Client: The target is PurS, a subunit of phosphoribosylformylglycinamidine synthase from an unclassified Micrarchaeota archaeon.

Target sequence: MNFVIELIIEYKKGTNNPEGSTIMHELMLKNGYPMVKEVRTGKLLRITLDAKEESEAKSIVEKMCNELRLINPVANTYRIISVMKTT

Starting nanobody: QVQLQESGGGLVQAGGSLTLSCAVSGLVSSISTVGWFRQAPGKEREFVAAILRFSGITYYTDSVKGRFTISRDNAKNTVFLQMNSLKPEDTAVYYCAADRRILLFSYSEADEYDYWGQGTQVTVSS

Structure prediction before any mutation:
């Protein structure tokens, strides 16, 4: 069965996010959105993979994150935000 | 939205064994990392062990390696800490903690965990 996993890669809590800060300060705050308190950016990986069931799909993603250096793990974290069965 | 409840603490003689349980309820499908921390009186919480819930990959602090085993039963949404060869130095309140993220290299940092249990006392007499 095919599953689509949405995996977010984002900065750890409390770590500076230069891109988010620039978007907030140079665009949002300057253009009429002063209520914005924080902008943080990240990357979404939409991974389509073959697995027997949802729990196996999640297990494969955890193993890939642990074994592979998809990003700099010192500054970033991963979060699975959705898993959807396709056809 | 996630609740954690520890159980299995108690009094045991040095060299004995205990099994701690952490029941995870609420939005359990979102939890990836579960860890155990402990806090002795007057000390900061210290990392004991962590597990990635779906793969079963585990991490341990050096002082418990070979004595403690973390495991999970995803059908029951429960994480276990099997503690063998217990020492008086293992005496502490043991806390279960959980997070939605796959914590790499930060699984030992208490501040990274969003959800915490109330703790269970483990006392090891000499």
């Amino acid at each position: 069965m095919n599953f689509v996993i949405e995996l977010i890669i984002e900065y750890k809590k409390g770590t500076n996010n230069p891109e988010g800060s620039t978007i907030m300060h140079e665009l949002m705050l300057k253009n009429g959105y002063p209520m914005v308190k924080e902008v943080r950016t990240g990357k979404l990986l939409r991974i389509t993979l073959d697995a027997k069931e949802e729990s196996e799909a999640k297990s494969i993603v955890e193993k890939m994150c642990n074994e592979l250096r998809l990003i700099n793990p010192v500054a970033n974290t991963y979060r699975i935000i959705s898993v959807m069965k396709t056809t | 939205q996630v609740q954690l409840q520890e159980s299995g603490g108690g009094l045991v003689q040095a060299g004995g064994s205990l099994t701690l349980s952490c029941a995870v309820s609420g939005l359990v499908s979102s939890i990836s990392t579960v860890g155990w921390f402990r806090q002795a009186p007057g000390k900061e919480r210290e990392f004991v062990a962590a597990i990635l819930r779906f793969s079963g990959i585990t991490y341990y602090t050096d002082s418990v390696k070979g004595r403690f085993t973390i495991s999970r039963d995803n059908a029951k949404n429960t994480v276990f800490l099997q503690m063998n060869s217990l020492k008086p130095e293992d005496t502490a309140v043991y806390y279960c903690a959980a997070d939605r993220r796959i914590l790499l290299f930060s699984y030992s940092e208490a501040d990274e965990y969003d959800y915490w249990g109330q703790g269970t006392q483990v006392t090891v007499s000499s």

Where is the site?

Consultant: Numbering each chain sequentially, it covers a target helix from K58 to N66, a strand from N76 to I80, and loop residues including K12, K13 and P73. Every structure and outcome here is computed, with no lab measurement behind it.

Client: Binder S55 in CDR2 hydrogen-bonds to target E62 through side chain and backbone, and rests against K63. What is your verdict on S55N?

Consultant: Very unfavourable; predicted binding drops sharply against the start, which remains the reference, our best design so far. No reliable pose emerges. Asparagine may be too large for serine's bonding geometry.

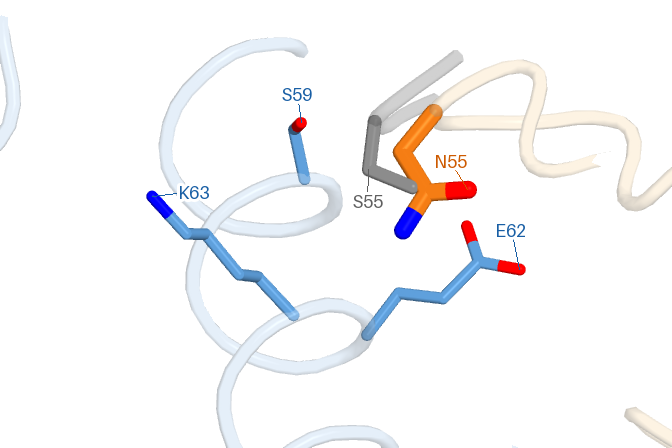
S55N near target S59, E62 and K63, with the old side chain gray, the new orange and the target blue. In every panel, a dashed line is a polar contact in that particular model; a bond that most other predictions lack is treated as absent in the text.

Client: Binder S32 in CDR1 grazes target E62, while I57 in CDR2 lies against K63 and N66. Would S32K with I57T mature affinity?

Consultant: No, predicted affinity erodes badly. The complex is too uncertain to read, and this round cannot separate the two mutations.

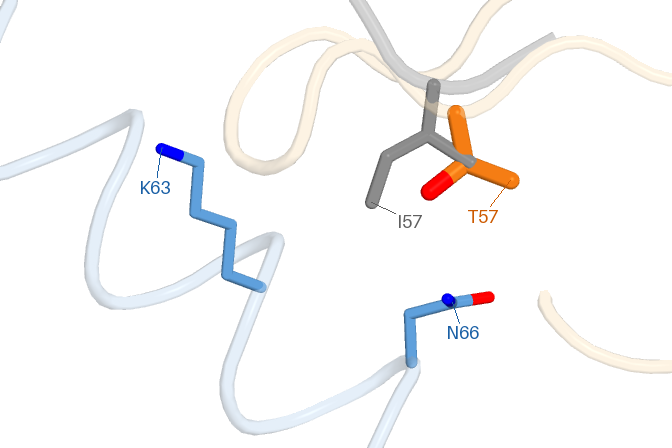
I57T near target K63 and N66, overlaid on the reference pose.

Client: Binder D114 in CDR3 forms a salt bridge with target K13. Before I order D114E with S55Y, at that E62-bonding serine, does the pair hurt?

Consultant: Yes, predicted binding suffers greatly, with no dependable pose. Tyrosine could crowd the helix, but either mutation might be responsible.

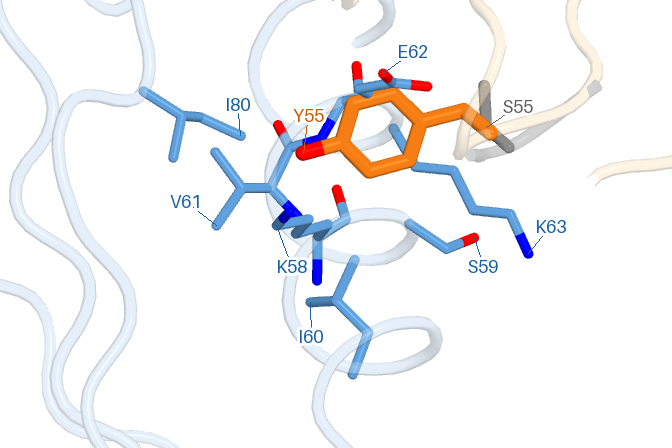
S55Y near target S59, E62 and K63, overlaid on the reference pose.

Client: In CDR3, R101 lies along target T77, Y78 and R79, close to positive K13, and E112 brushes K12 and K13. Summarise R101D with E112Q.

Consultant: Enhanced predicted binding, so both enter the reference. D101 forms a salt bridge with target R79 and a hydrogen bond with T77. Q112 settles against K12 and K13, hydrogen-bonding with the latter. Binder D99 and E109 also gain salt bridges to K13 and K12, respectively. Trading repulsion for attraction probably helps, though neither mutation can take sole credit.

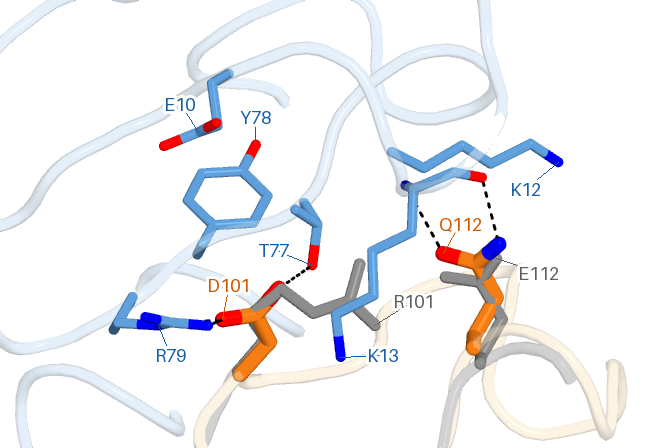
R101D and E112Q with target K12, K13, T77, Y78 and R79.

Client: Binder R53 in CDR2 hardly reaches target E62. Does R53K leave binding unchanged?

Consultant: Yes, essentially unchanged in the prediction, and the reference stands. Lysine keeps the charge and is equally peripheral.

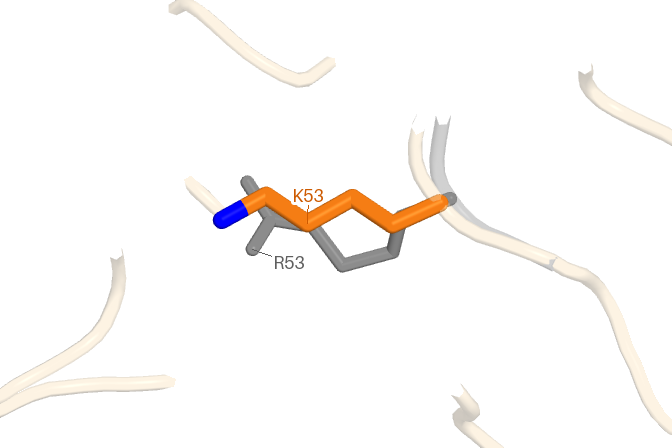
R53K, with no target residue close enough to draw.

Client: Back to binder I57, against target K63 and N66. True or false: I57T alone binds less tightly than the reference.

Consultant: True, it is predicted to bind less tightly, so isoleucine stays. Threonine loses K63 and only skims N66, and binder S55 loses packing against E62. The larger hydrophobic side chain probably covers this part of the helix better.

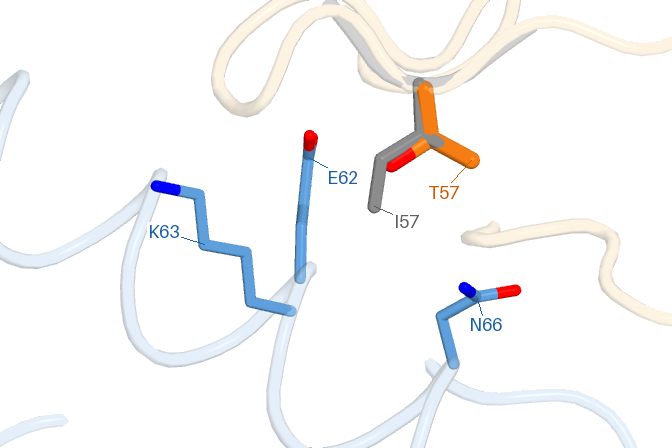
I57T with target E62, K63 and N66.

Client: Binder L52 in CDR2 sits against target E62. How do you rate L52R?

Consultant: Strongly unfavourable; predicted binding falls and leucine stays. Arginine still touches E62 but forms no salt bridge. The contacts do not explain so large a loss.

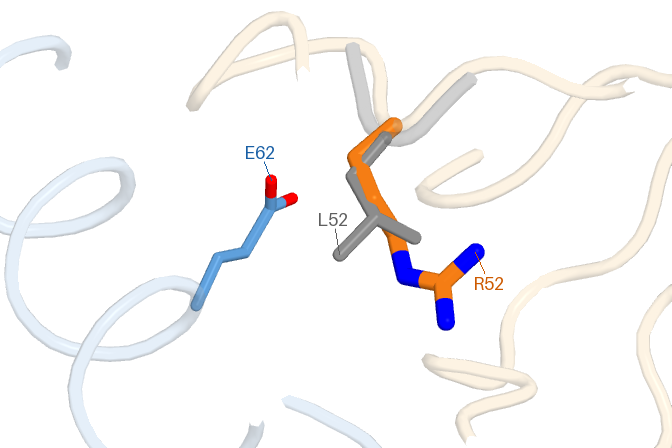
L52R beside target E62.

Client: Would D114Q, at the binder's salt bridge to target K13, mature affinity?

Consultant: No, predicted affinity stays flat, and we keep aspartate. Glutamine makes no lasting target contact, so that bridge seems dispensable, perhaps because binder D99 also pairs with K13.

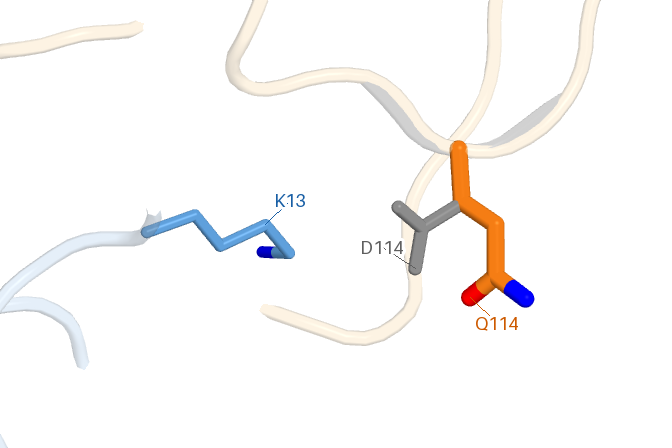
D114Q near target K13.

Client: Binder L104 in CDR3 nestles against target C65, N66 and Y78. Does L104Q hurt?

Consultant: No, it is predicted to be about neutral, and the reference holds. Glutamine keeps C65 and N66 but loses Y78. Binder I102 gains contact with C65 and S29 bonds to K58, which may compensate.

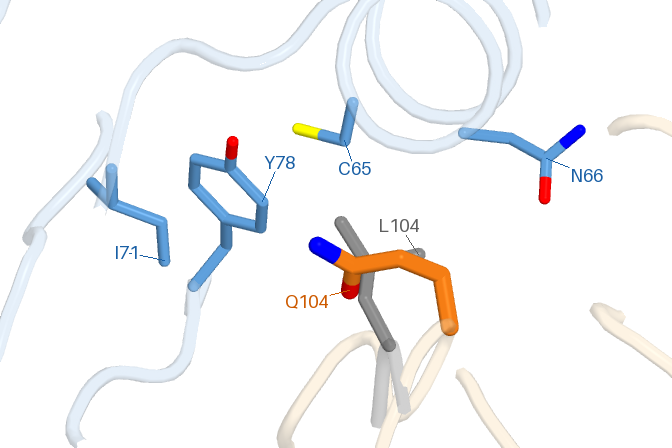
L104Q with target C65, N66 and Y78.

Client: Binder S32 still only grazes target E62. What is the consequence of S32H?

Consultant: Stronger predicted binding, making this the new reference. Histidine hydrogen-bonds to E62 and presses against target K58 and I80. Its ring apparently fills space that serine leaves empty while offering the glutamate a polar partner.

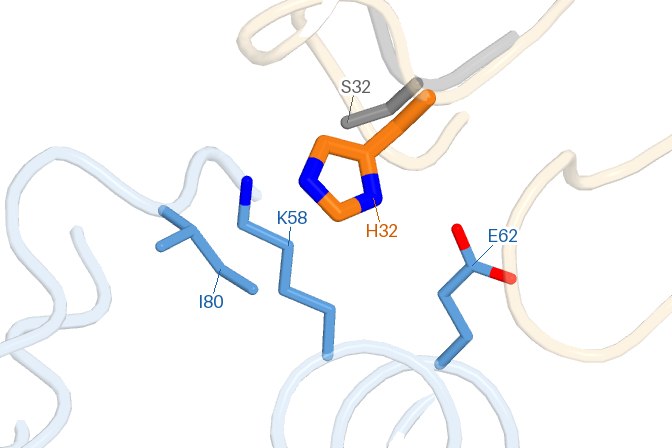
S32H with target K58, E62 and I80.

Client: Binder S55 retains its bonds to target E62 and contact with K63. Does S55D leave binding unchanged?

Consultant: No, predicted binding plunges, with no credible pose, so serine stays. Aspartate is larger and would probably repel E62.

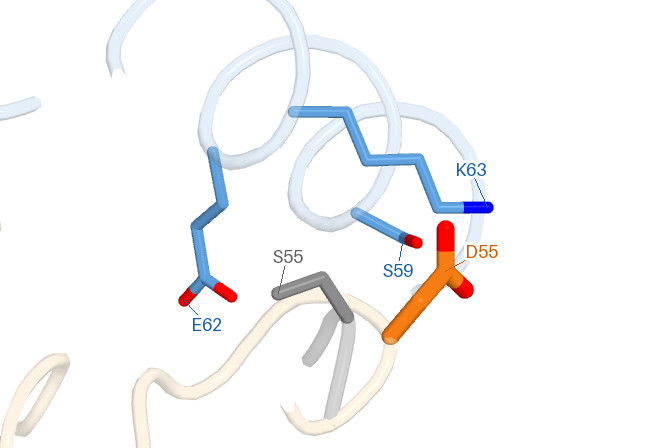
S55D near target S59, E62 and K63, overlaid on the reference pose.

Client: Binder F105 in CDR3 now touches target R69, P73 and V74. True or false: F105W binds less tightly.

Consultant: False; predicted binding is roughly equal, and phenylalanine stays. Tryptophan lies against target N76 and Y78 instead, seemingly exchanging one patch for a comparable one.

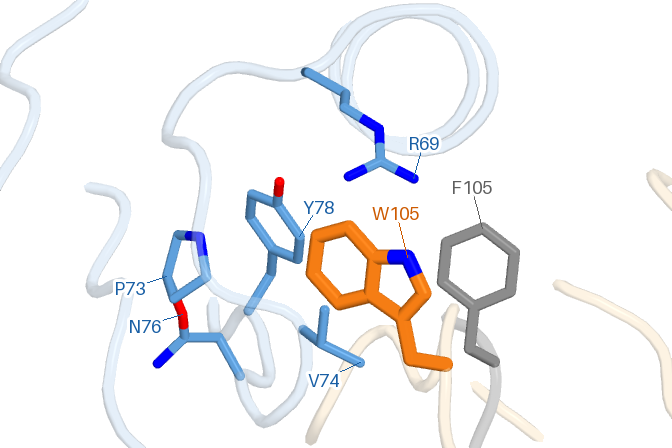
F105W with target R69, P73, V74, N76 and Y78.

Client: Binder L52 still rests on target E62. What is your verdict on L52R with H32 present?

Consultant: Very unfavourable again in the prediction, now without a trustworthy pose, so it is dropped. Both attempts suggest that this position suits a compact hydrophobic residue better than a long charged one.

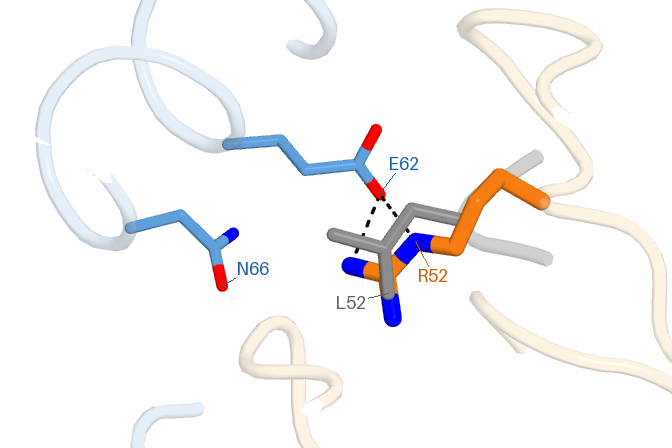
L52R near target E62 and N66.

Client: Binder D101 pairs with target R79, bonds to T77 and touches Y78. Would D101Y mature affinity?

Consultant: No, it erodes predicted affinity, and aspartate stays. Tyrosine hydrogen-bonds to target E10 and R79 and reaches K13, but the salt bridge goes, and binder I102 loses I80. Matching the charge seems to matter more than touching more surface.

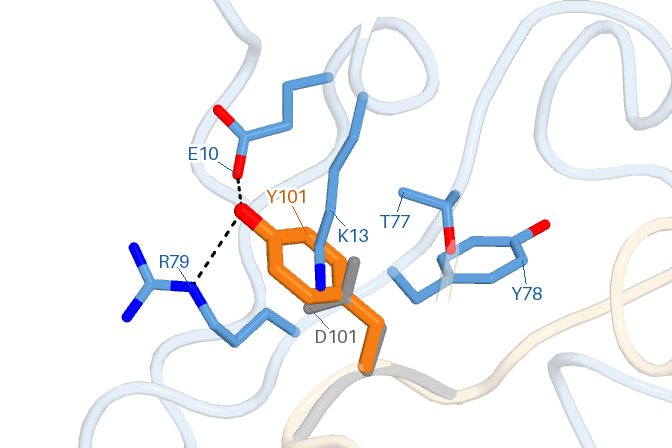
D101Y with target E10, K13, T77, Y78 and R79.

Client: Binder S55 is still bonded to target E62, beside K63. Does S55N hurt in the current reference?

Consultant: Yes, predicted binding again suffers severely, with no reliable pose, and serine stays. The improvements elsewhere apparently cannot offset a larger side chain here.

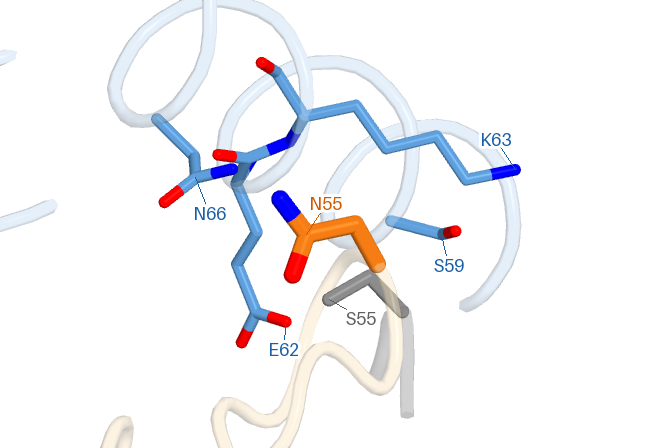
S55N near target E62, K63 and N66, overlaid on the reference pose.

Client: Summarise L104V, where the binder's leucine meets target C65, N66 and Y78.

Consultant: Enhanced predicted binding, so V104 joins the reference. Valine keeps all three contacts, and binder D101 gains a salt bridge to target K13. The shorter side chain may let CDR3 seat better, though the local contacts do not show why.

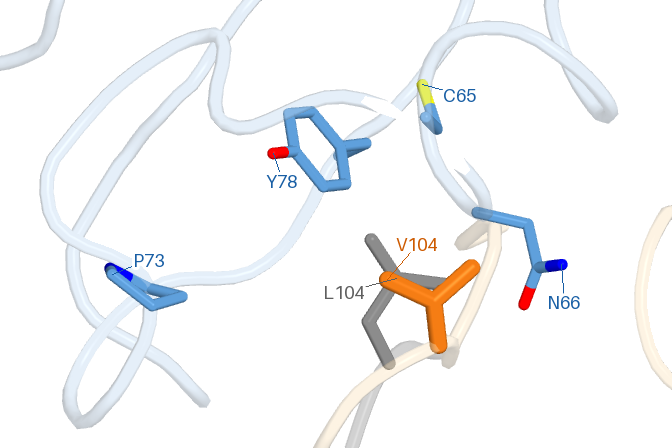
L104V with target C65, N66, P73 and Y78.

Client: With V104 in place, does S55D, at the binder serine holding target E62, leave binding unchanged?

Consultant: No, predicted binding falls steeply and no convincing pose forms, so the reference stands. Extra bulk and like charge beside E62 remain the likely causes.

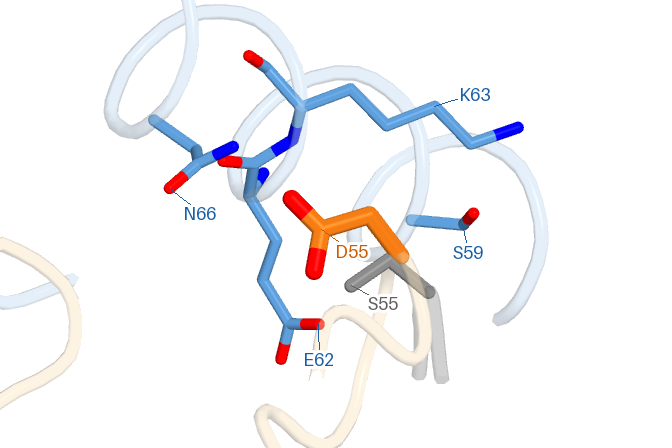
S55D near target E62, K63 and N66, overlaid on the reference pose.

Client: Which design is best overall?

Consultant: The one carrying S32H, R101D, L104V and E112Q. It has a confidently modelled interface and far better predicted binding than the start.

Final sequence: QVQLQESGGGLVQAGGSLTLSCAVSGLVSSIHTVGWFRQAPGKEREFVAAILRFSGITYYTDSVKGRFTISRDNAKNTVFLQMNSLKPEDTAVYYCAADRDILVFSYSEADQYDYWGQGTQVTVSS

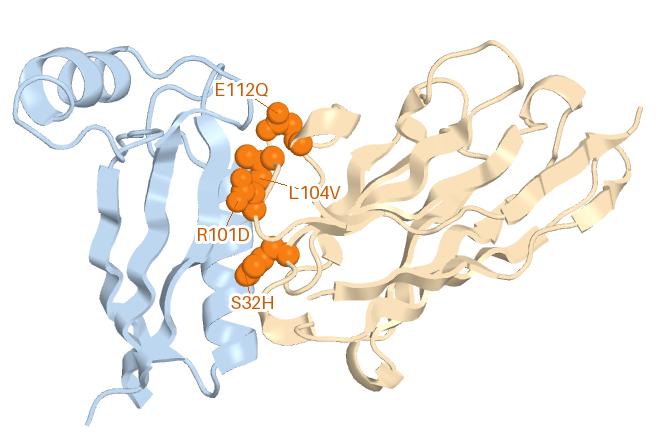
The final complex, target pale blue and binder pale orange, with mutated side chains as orange spheres.

Client: What does this target want from a binder?

Consultant: On the helix, the predictions favor surrounding target E62 with hydrogen bonds from binder H32 and a small S55, plus hydrophobic cover from L52 and F54. Binder I57 covers target K63 and N66, and Y59 bonds to N66.

Along the strand, binder I102 pairs backbones with target Y78, a compact V104 fits against C65, N66 and Y78, and position 105 accepts either aromatic tried. Positive target K12, K13 and R79 suit acidic and polar partners: binder D101, supported by D99, E109 and Q112. Binder positions 53 and 114 look more forgiving.

The predictions argue against enlarging binder S55, putting arginine at 52, shrinking I57 to threonine, or giving up the negative charge at 101.